Target, an immunoglobulin V-set domain-containing protein from Elapidae (possibly a single domain of it): QCYLLWVMKWAFEFSKLSVDHLITKSGENVTFKYWSNSDVAVNRMTWERVQPDCVDLIIQCADSEMPVYGSDYQNRVECISESSILLRDVTASDYGMYRFSYHKVNGENGTGWIKLTTNSNGKLKESI

Starting design, a 72-residue minibinder: VDDEESYPFIEFGDDLSFVEMVFSRGTLKALLLDFEGDEVWEVTATREDDSDEEEDLEEILDAVLEAFEALQ

Predicted starting complex, target first:
Amino acid sequence: QCYLLWVMKWAFEFSKLSVDHLITKSGENVTFKYWSNSDVAVNRMTWERVQPDCVDLIIQCADSEMPVYGSDYQNRVECISESSILLRDVTASDYGMYRFSYHKVNGENGTGWIKLTTNSNGKLKESI
Amino acid sequence: VDDEESYPFIEFGDDLSFVEMVFSRGTLKALLLDFEGDEVWEVTATREDDSDEEEDLEEILDAVLEAFEALQ
Repeated sequence: QCYLLWVMKWAFEFSKLSVDHLITKSGENVTFKYWSNSDVAVNRMTWERVQPDCVDLIIQCADSEMPVYGSDYQNRVECISESSILLRDVTASDYGMYRFSYHKVNGENGTGWIKLTTNSNGKLKESI
Repeated sequence: VDDEESYPFIEFGDDLSFVEMVFSRGTLKALLLDFEGDEVWEVTATREDDSDEEEDLEEILDAVLEAFEALQ
């Protein structure tokens, strides 16, 4: 097998995580939401913009606490609930990868990933 | 703090990044983000020998990427 170099010294395990896709148009507002399968309430959620060269806070929403805003989002984002946010006036620079991290009142925590795009037809760019 | 090295973000080329990477005593744990494929992977790498010598971070990152490309 072609993996001899890494097998000789390192055992690797890769696990692919789910990424949800959300489509919007430039100039519109978009709602990011955590869709839980459980009735257990979320008491804190952190939303982040993830780019190849940085990770930036968008907003942290928490029960009974004021939101904590990322410096680049202070006038464009609000908590709709503990598990959802509104991002206003989307531009091309907003398309990309987002992460949320949740903490539930029962101590459960986790993360999720959302790709925001405007590609309405979904066709691959690499065909020719 | 004194038992592991943590790297919040390491960019690797235009399309791949390691995020929240922790390297400690022959074990690497990280998120590998593939921005071209819109994929996120959890990665664990464990050294198979019992050497006490610490590996160069660049060597393990190169090995992880080689292994990841082979998975594709």

All structures and binding changes described here were predicted by computation, and none was measured.

In the starting model, the binder's sixth strand and the following loop ran alongside target K9 to L17, joined to it by backbone hydrogen bonds. The binder's helix covered the aromatic rings of target W10, F12 and F14. Other binder strands and loops met a second patch, comprising target V50 to V55, R99, W113 and K115. The starting design served as the first lead.

## Design 1: D38W/F68V

Binder D38, on strand 6, formed a salt bridge with target K115, while F68 in the helix rested against target F14. With D38W/F68V made, the binder was predicted to grip more loosely than the current lead, which was kept.

The tryptophan lay against target G96, M97 and K115 without pairing charges. Neither binder V68 nor V64 maintained contact with target F14. Losing the salt bridge or uncovering that ring could each have contributed.

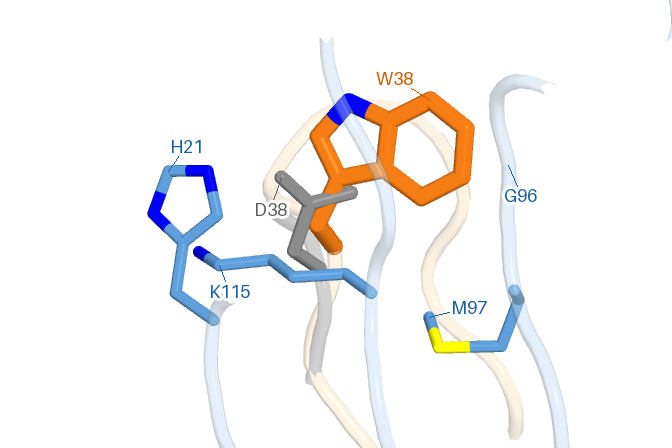
D38W beside target H21, G96, M97 and K115, with the old side chain gray, the new one orange and target residues blue. In every panel, a dashed line is a polar contact in that particular model; the discussion ignores those that don't recur across predictions.

## Design 2: E20V

Binder E20 reached from a loop to form a salt bridge with target R99. Against the current lead, E20V likely tied on predicted binding and was not adopted.

Valine found no lasting partner. Binder L31 gained contact with target W113, while binder L33 lost target V50. The salt bridge seemed dispensable, perhaps because pairing charges barely repays the cost of taking them out of water.

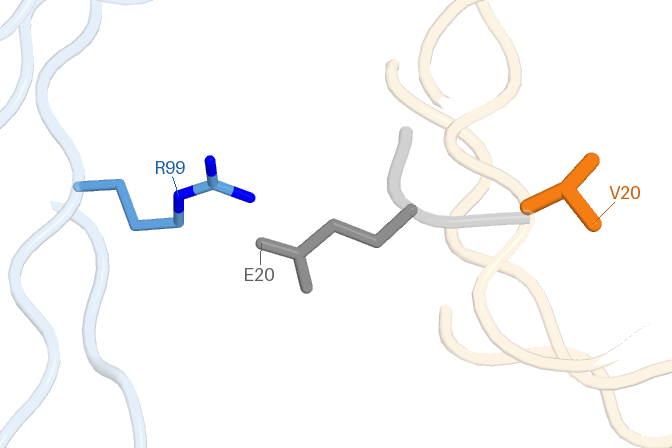
E20V shown with target R99.

## Design 3: V43L/I60V

Binder V43 on strand 6 touched target F14, and I60 in the helix touched target W10. When the binder carried V43L/I60V, its computed affinity held roughly steady, and the lead stayed the same.

Both replacements kept their aromatic partners. These positions apparently tolerated a small change in size when the side chains remained hydrophobic.

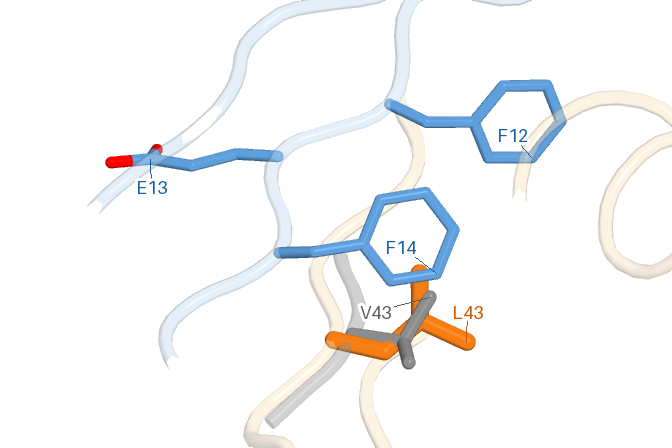
V43L beside target F12, E13 and F14.

## Design 4: D38G

This mutation removed the binder side chain that paired with target K115. Once D38G was made, the modelled grip was tighter than the current lead's, and this design became the lead.

Glycine only grazed target V19, M97, K115 and L124. Elsewhere, binder D15 gained a salt bridge with target K125, and binder S17 took over from F9 against target P52, although binder E11 came near the like charge of target D53. Glycine's small size and backbone freedom may have let the surrounding loops settle better, outweighing the lost charge pair.

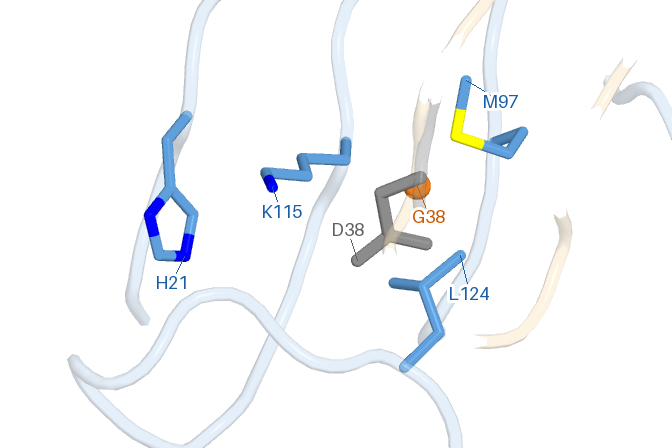
D38G among target H21, M97, K115 and L124.

## Design 5: G26D/E48L

Both positions lay in binder loops. G26 brushed target W10, while E48 touched target W6, K9 and A11 and shared a backbone hydrogen bond with that lysine. Against the current lead, G26D/E48L likely won on predicted binding, and both mutations were carried forward.

Binder L48 kept the backbone bond and lay against target K9, W10 and A11, whereas D26 remained marginal. Leucine plausibly suited this largely nonpolar surface better than a carboxylate did, but neither mutation was tested alone.

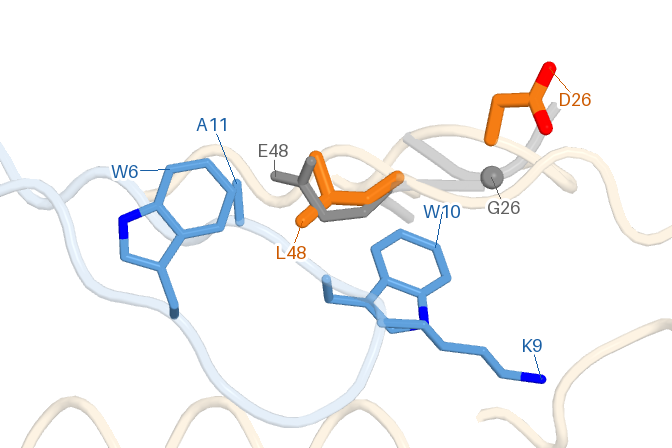
E48L and G26D near target W6, K9, W10 and A11.

## Design 6: R25H/G38S/E42R/A63V

Binder loop residue R25 skimmed target W10, and G38 sat lightly by target K115. Binder E42 paired its backbone with target S15, and A63 in the helix met target F12. With all four mutations, predicted affinity fell, and the set was dropped.

Binder S38 hydrogen-bonded to target K115 and V63 added target V7, while H25 and R42 preserved the earlier contacts. Binder S17, however, no longer nestled against target P52. A side chain at binder position 38 may have undone glycine's advantage, though the cause was not isolated.

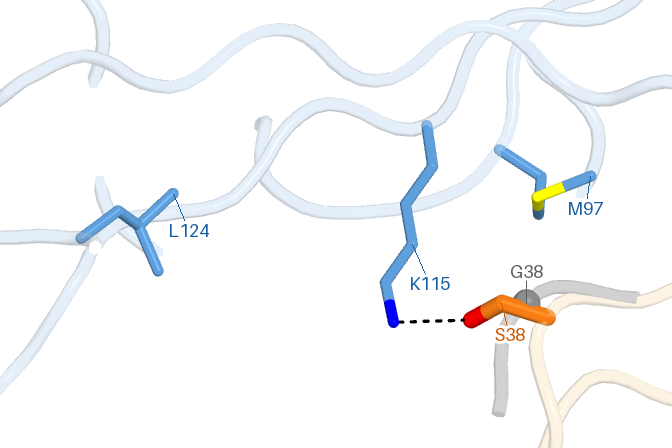
G38S beside target M97, K115 and L124.

## Design 7: F9I/E11R/R25K/F68Y

On binder strand 2, F9 touched target D53, C54 and V55, and E11 hydrogen-bonded to the backbone of target D53 despite their like charges. Binder R25 brushed target W10, and F68 met target F14. With these mutations made, the binder was expected to grip more tightly than the current lead, which it replaced.

Binder R11 formed a salt bridge with target D53, while I9, K25 and Y68 kept their predecessors' partners. The helix also gained contacts with target L5 and V7. Turning repulsion into attraction offered the simplest explanation, but the gain belonged to the four mutations together.

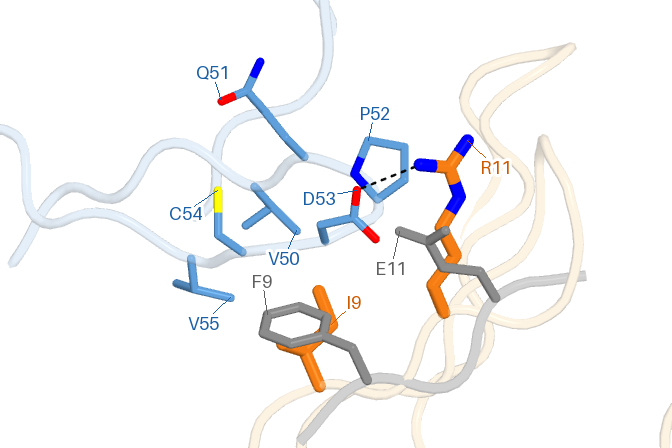
F9I and E11R along target V50 to V55.

## Design 8: L31M/V40T/W41M/I60D

Binder L31 touched target W113, and V40 met target L17, V19 and W113. Binder W41 spanned target Y3 and F14 to K16, and I60 covered target W10. Against the current lead, this set lost heavily on predicted binding and was discarded.

The variant could not be placed reliably on the target, so its contacts were unknown. Putting a charge against a tryptophan, making a valine site polar and removing a broad aromatic ring could all have disrupted hydrophobic packing.

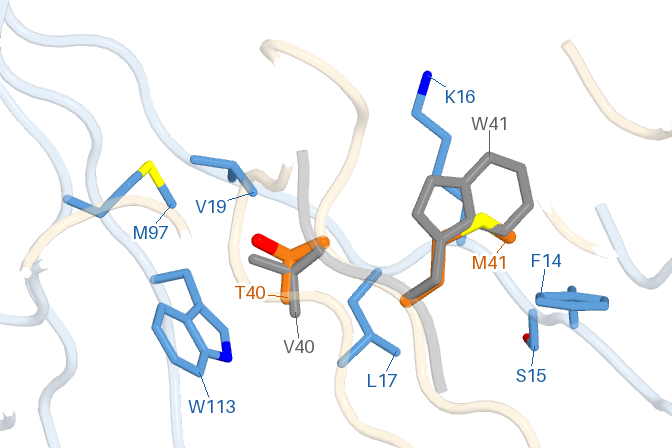
V40T and W41M, overlaid on the earlier design's pose, near target F14, K16, L17, V19 and W113.

## Design 9: V64A

Binder V64 in the helix contacted target F12 and F14. With V64A in place, computed affinity stayed about level, and the lead was unchanged.

Alanine reached only target F12, and among small shifts elsewhere, binder V19 gained target W113. Neighboring binder residues probably covered target F14 well enough to absorb the change.

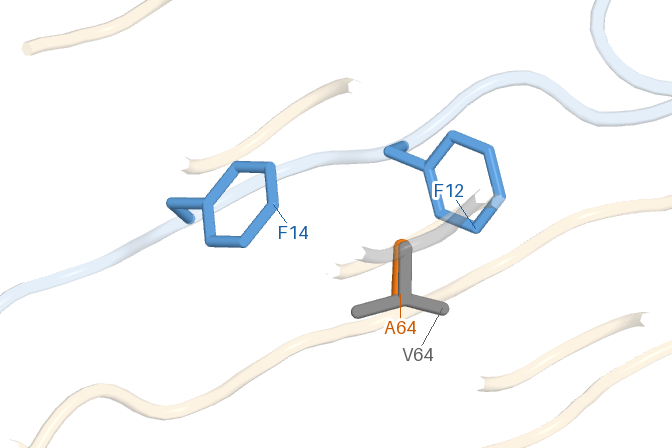
V64A facing target F12 and F14.

## Design 10: E20M/K25I/L32K/T44I

Binder E20 paired with target R99, and K25 and L32 lightly touched target W10 and F14, respectively. Binder T44 on strand 6 shared a backbone hydrogen bond with target E13. Once all four were mutated, the predicted grip was far looser than the current lead's, and none was kept.

No dependable bound structure emerged, leaving no contacts to explain the drop. One possibility was that lysine at position 32, on strand 5, disturbed the binder's own packing.

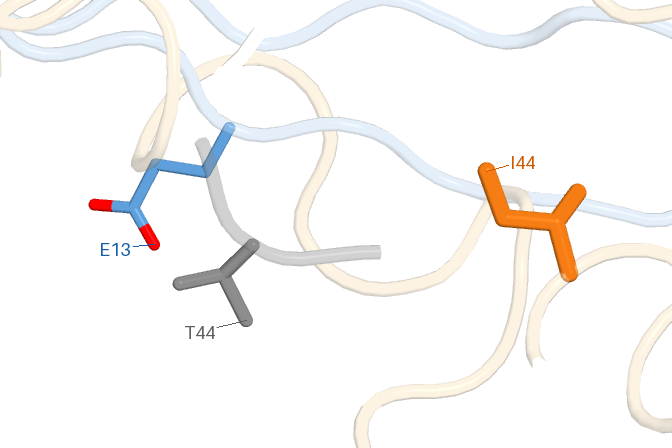
T44I, overlaid on the earlier design's pose, beside target E13.

## Design 11: L33I/L71M

Binder L33 on strand 5 touched target V50 and W113, while L71 near the helix end met target Y3, L5 and F14. Against the current lead, L33I/L71M was a likely tie in modelled binding and was not retained.

Isoleucine kept only target W113, and methionine only target F14. The lost contacts appeared to matter little while those aromatic partners stayed covered.

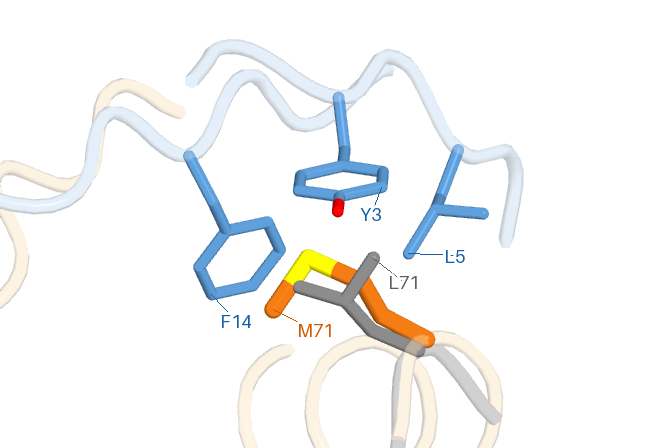
L71M near target Y3, L5 and F14.

## Design 12: R11E/G38D/L48I/Y68F

Binder R11 paired with target D53, and G38 grazed target K115. Binder L48 touched target W6 and K9 to A11, and Y68 met target F14. When the binder carried these three reversions plus L48I, its predicted affinity fell, so the lead stood.

The salt bridge to target D53 vanished, and binder I48 missed target W6, while F68 still met target F14. Binder D38 regained its bridge to target K115, but the links from binder D15 to target K125 and binder E36 to target L124 broke. This fitted a preference for arginine at 11 and glycine at 38 without separating their effects.

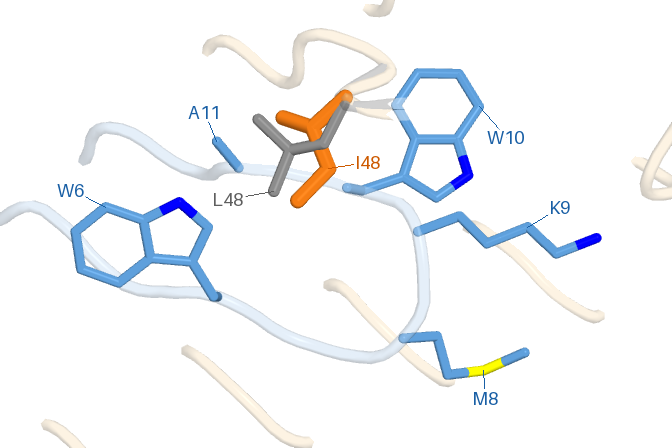
L48I beside target W6, M8, K9, W10 and A11.

## Design 13: E42K

Binder E42 bonded through its backbone to target S15 and leaned against target L17. Once E42K was made, the binder was predicted to grip about as tightly as the current lead, which remained in place.

Lysine lost the contact with target L17 but preserved the backbone bond. Tolerance of a charge reversal suggested that this position contributed mainly through strand pairing.

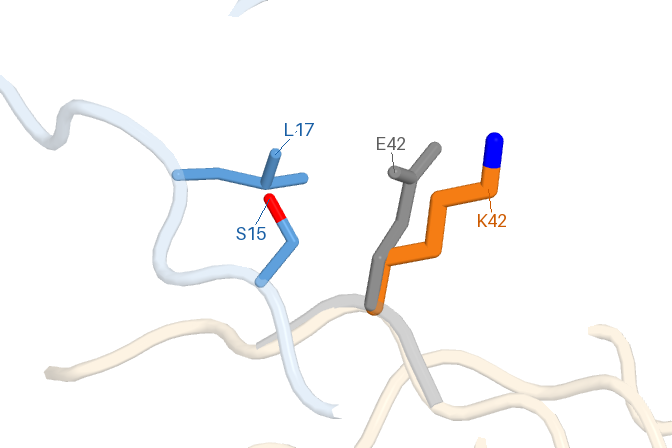
E42K alongside target S15 and L17.

## Design 14: F35I/E39A/E42D/D49E

Binder loop residue F35 lay across target V50, Q51, P52 and M97. Binder E39 and D49 formed salt bridges with target K16 and K9, respectively, and E42 paired with target S15. Against the current lead, the combination likely lost on computed binding and was set aside.

Both salt bridges disappeared, and binder I35 lost target V50 and Q51, though its backbone bonded to target K115. Binder D42 kept the old contacts. Reduced packing, weaker charge pairing or both may have been responsible.

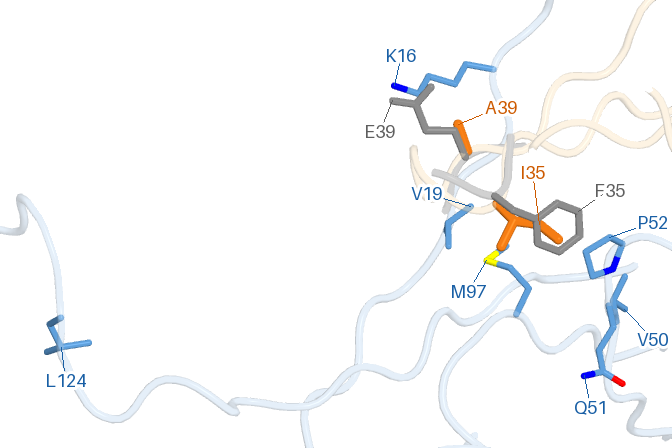
F35I and E39A with target K16, V19, V50, Q51, P52 and M97.

## Design 15: F35Y/E39D/D49Q/E59T

Binder F35 covered the patch around target P52, E39 and D49 paired with target K16 and K9, and E59 in the helix brushed target M8. With these four mutations, expected affinity held about steady, and the lead did not change.

Binder Y35 retained most of the ring's contacts and hydrogen-bonded to the backbone of target Q51. Binder D39 kept its salt bridge, Q49 did not, and T59 had no stable partner. Read alongside design 14, this suggested that the ring at 35 or the acid at 39 mattered more than the bridge from 49.

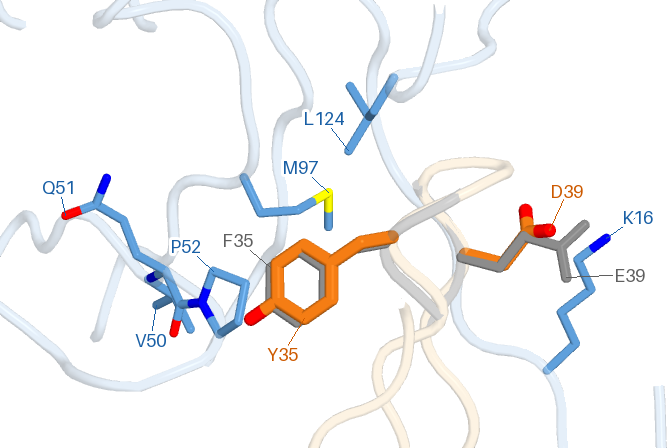
F35Y and E39D with target K16, V50, Q51, P52 and M97.

## Design 16: V19E/E42K

Binder V19 on strand 3 only just reached target R99, and E42 met target S15 and L17. With V19E/E42K made, the modelled grip was much looser than the current lead's, and the pair was rejected.

Binder E19 found no steady partner, while K42 kept its backbone bond. Binder I9 lost target C54 and V55, and binder D15 lost its bridge to target K125. Since E42K alone had changed little, suspicion fell on V19E, by itself or in combination.

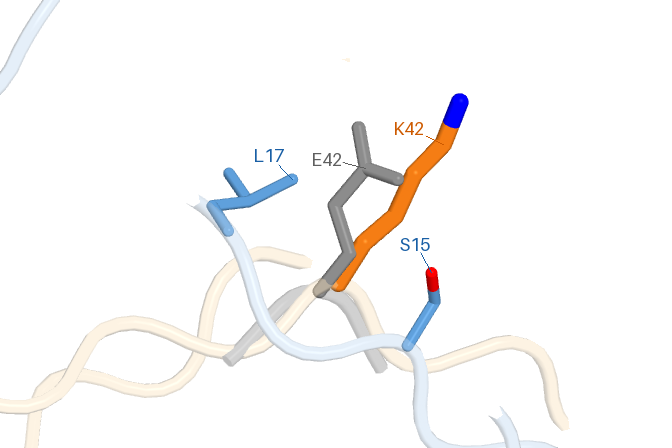
E42K shown with target S15 and L17.

## Design 17: V19E/D26G

Binder V19 and D26 made only glancing contacts, with target R99 and W10 respectively. Against the current lead, V19E/D26G likely lost on predicted binding and was not carried forward.

Here binder E19 formed a salt bridge with target R99, and G26 still brushed target W10, but binder R11 lost its close packing against target D53. Both designs containing V19E had fared poorly, perhaps because a charge near hydrophobic target V50, V55 and W113 was costly even when paired.

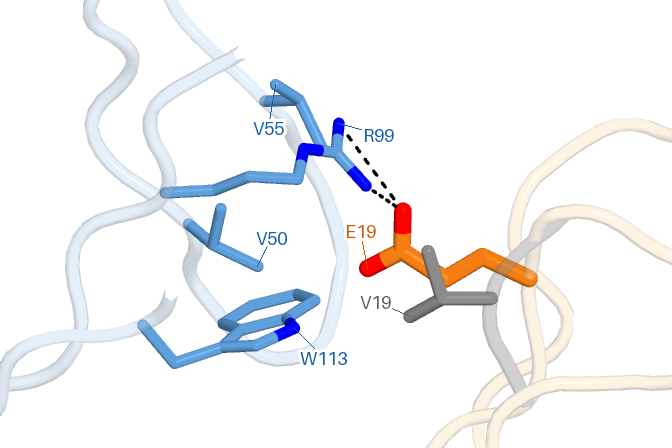
V19E among target V50, V55, R99 and W113.

## Design 18: L28F/A45F/A70S/L71I

On the binder's strands, L28 grazed target W10, and A45 met target W10 and F12. In its helix, A70 skimmed target L5, and L71 touched target Y3, L5 and F14. When the binder carried this set, computed affinity fell, and the lead was retained.

Binder F28 made no lasting contact, and the other three kept their partners. The helix gained contacts with target W10, while binder I9 lost target D53. The contacts did not clearly explain the decline, though the added rings may have caused crowding.

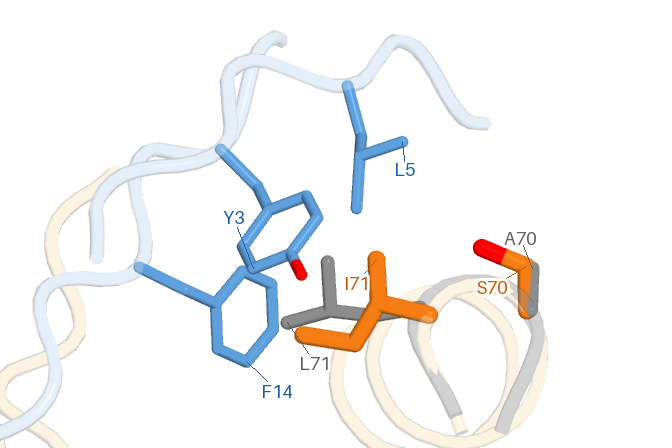
L71I and A70S near target Y3, L5 and F14.

## Final design

The best overall was design 7, carrying F9I/E11R/R25K/G26D/D38G/E48L/F68Y relative to the start. It was predicted to bind far better than the starting design, with a confidently modelled interface.

Final sequence: VDDEESYPIIRFGDDLSFVEMVFSKDTLKALLLDFEGGEVWEVTATRLDDSDEEEDLEEILDAVLEAYEALQ

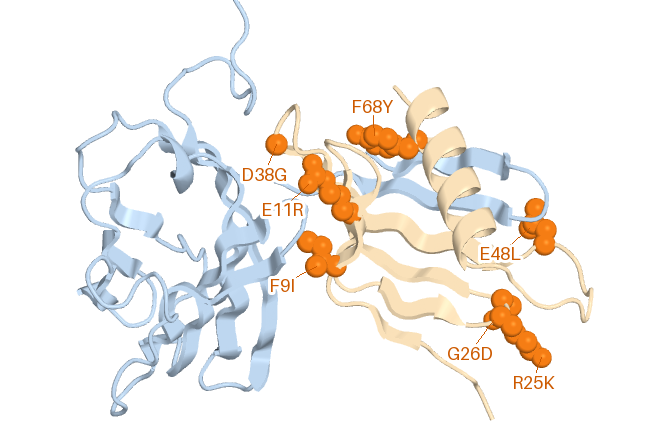
The whole final complex, with the target pale blue, the binder pale orange and side chains that differ from the start as orange spheres.

## What the target wanted from a binder

The predictions favored a paired strand flanked by hydrophobic packing. Binder positions 40, 42, 44, 46 and 48 supplied backbone hydrogen bonds along target K9 to L17. Nonpolar or aromatic side chains at binder 41, 43, 45, 48, 60, 63, 64, 67, 68 and 71 covered target W10, F12 and F14, while those at binder 31, 33 and 40 covered target W113. Modest hydrophobic swaps were tolerated at binder 33, 43, 60, 64 and 71.

Around this core, the best-supported preference was glycine at binder 38. Evidence from combined mutations also favored arginine at binder 11 opposite target D53, leucine at 48, an aromatic ring at 35 and an acid at 39 opposite target K16.

The predictions argued against a side chain at binder 38 or an acid at binder 19, even when these made new polar contacts. Less certainly, they disfavored charges at the binder's hydrophobic positions 32 and 60, and bulky rings at its positions 28 and 45.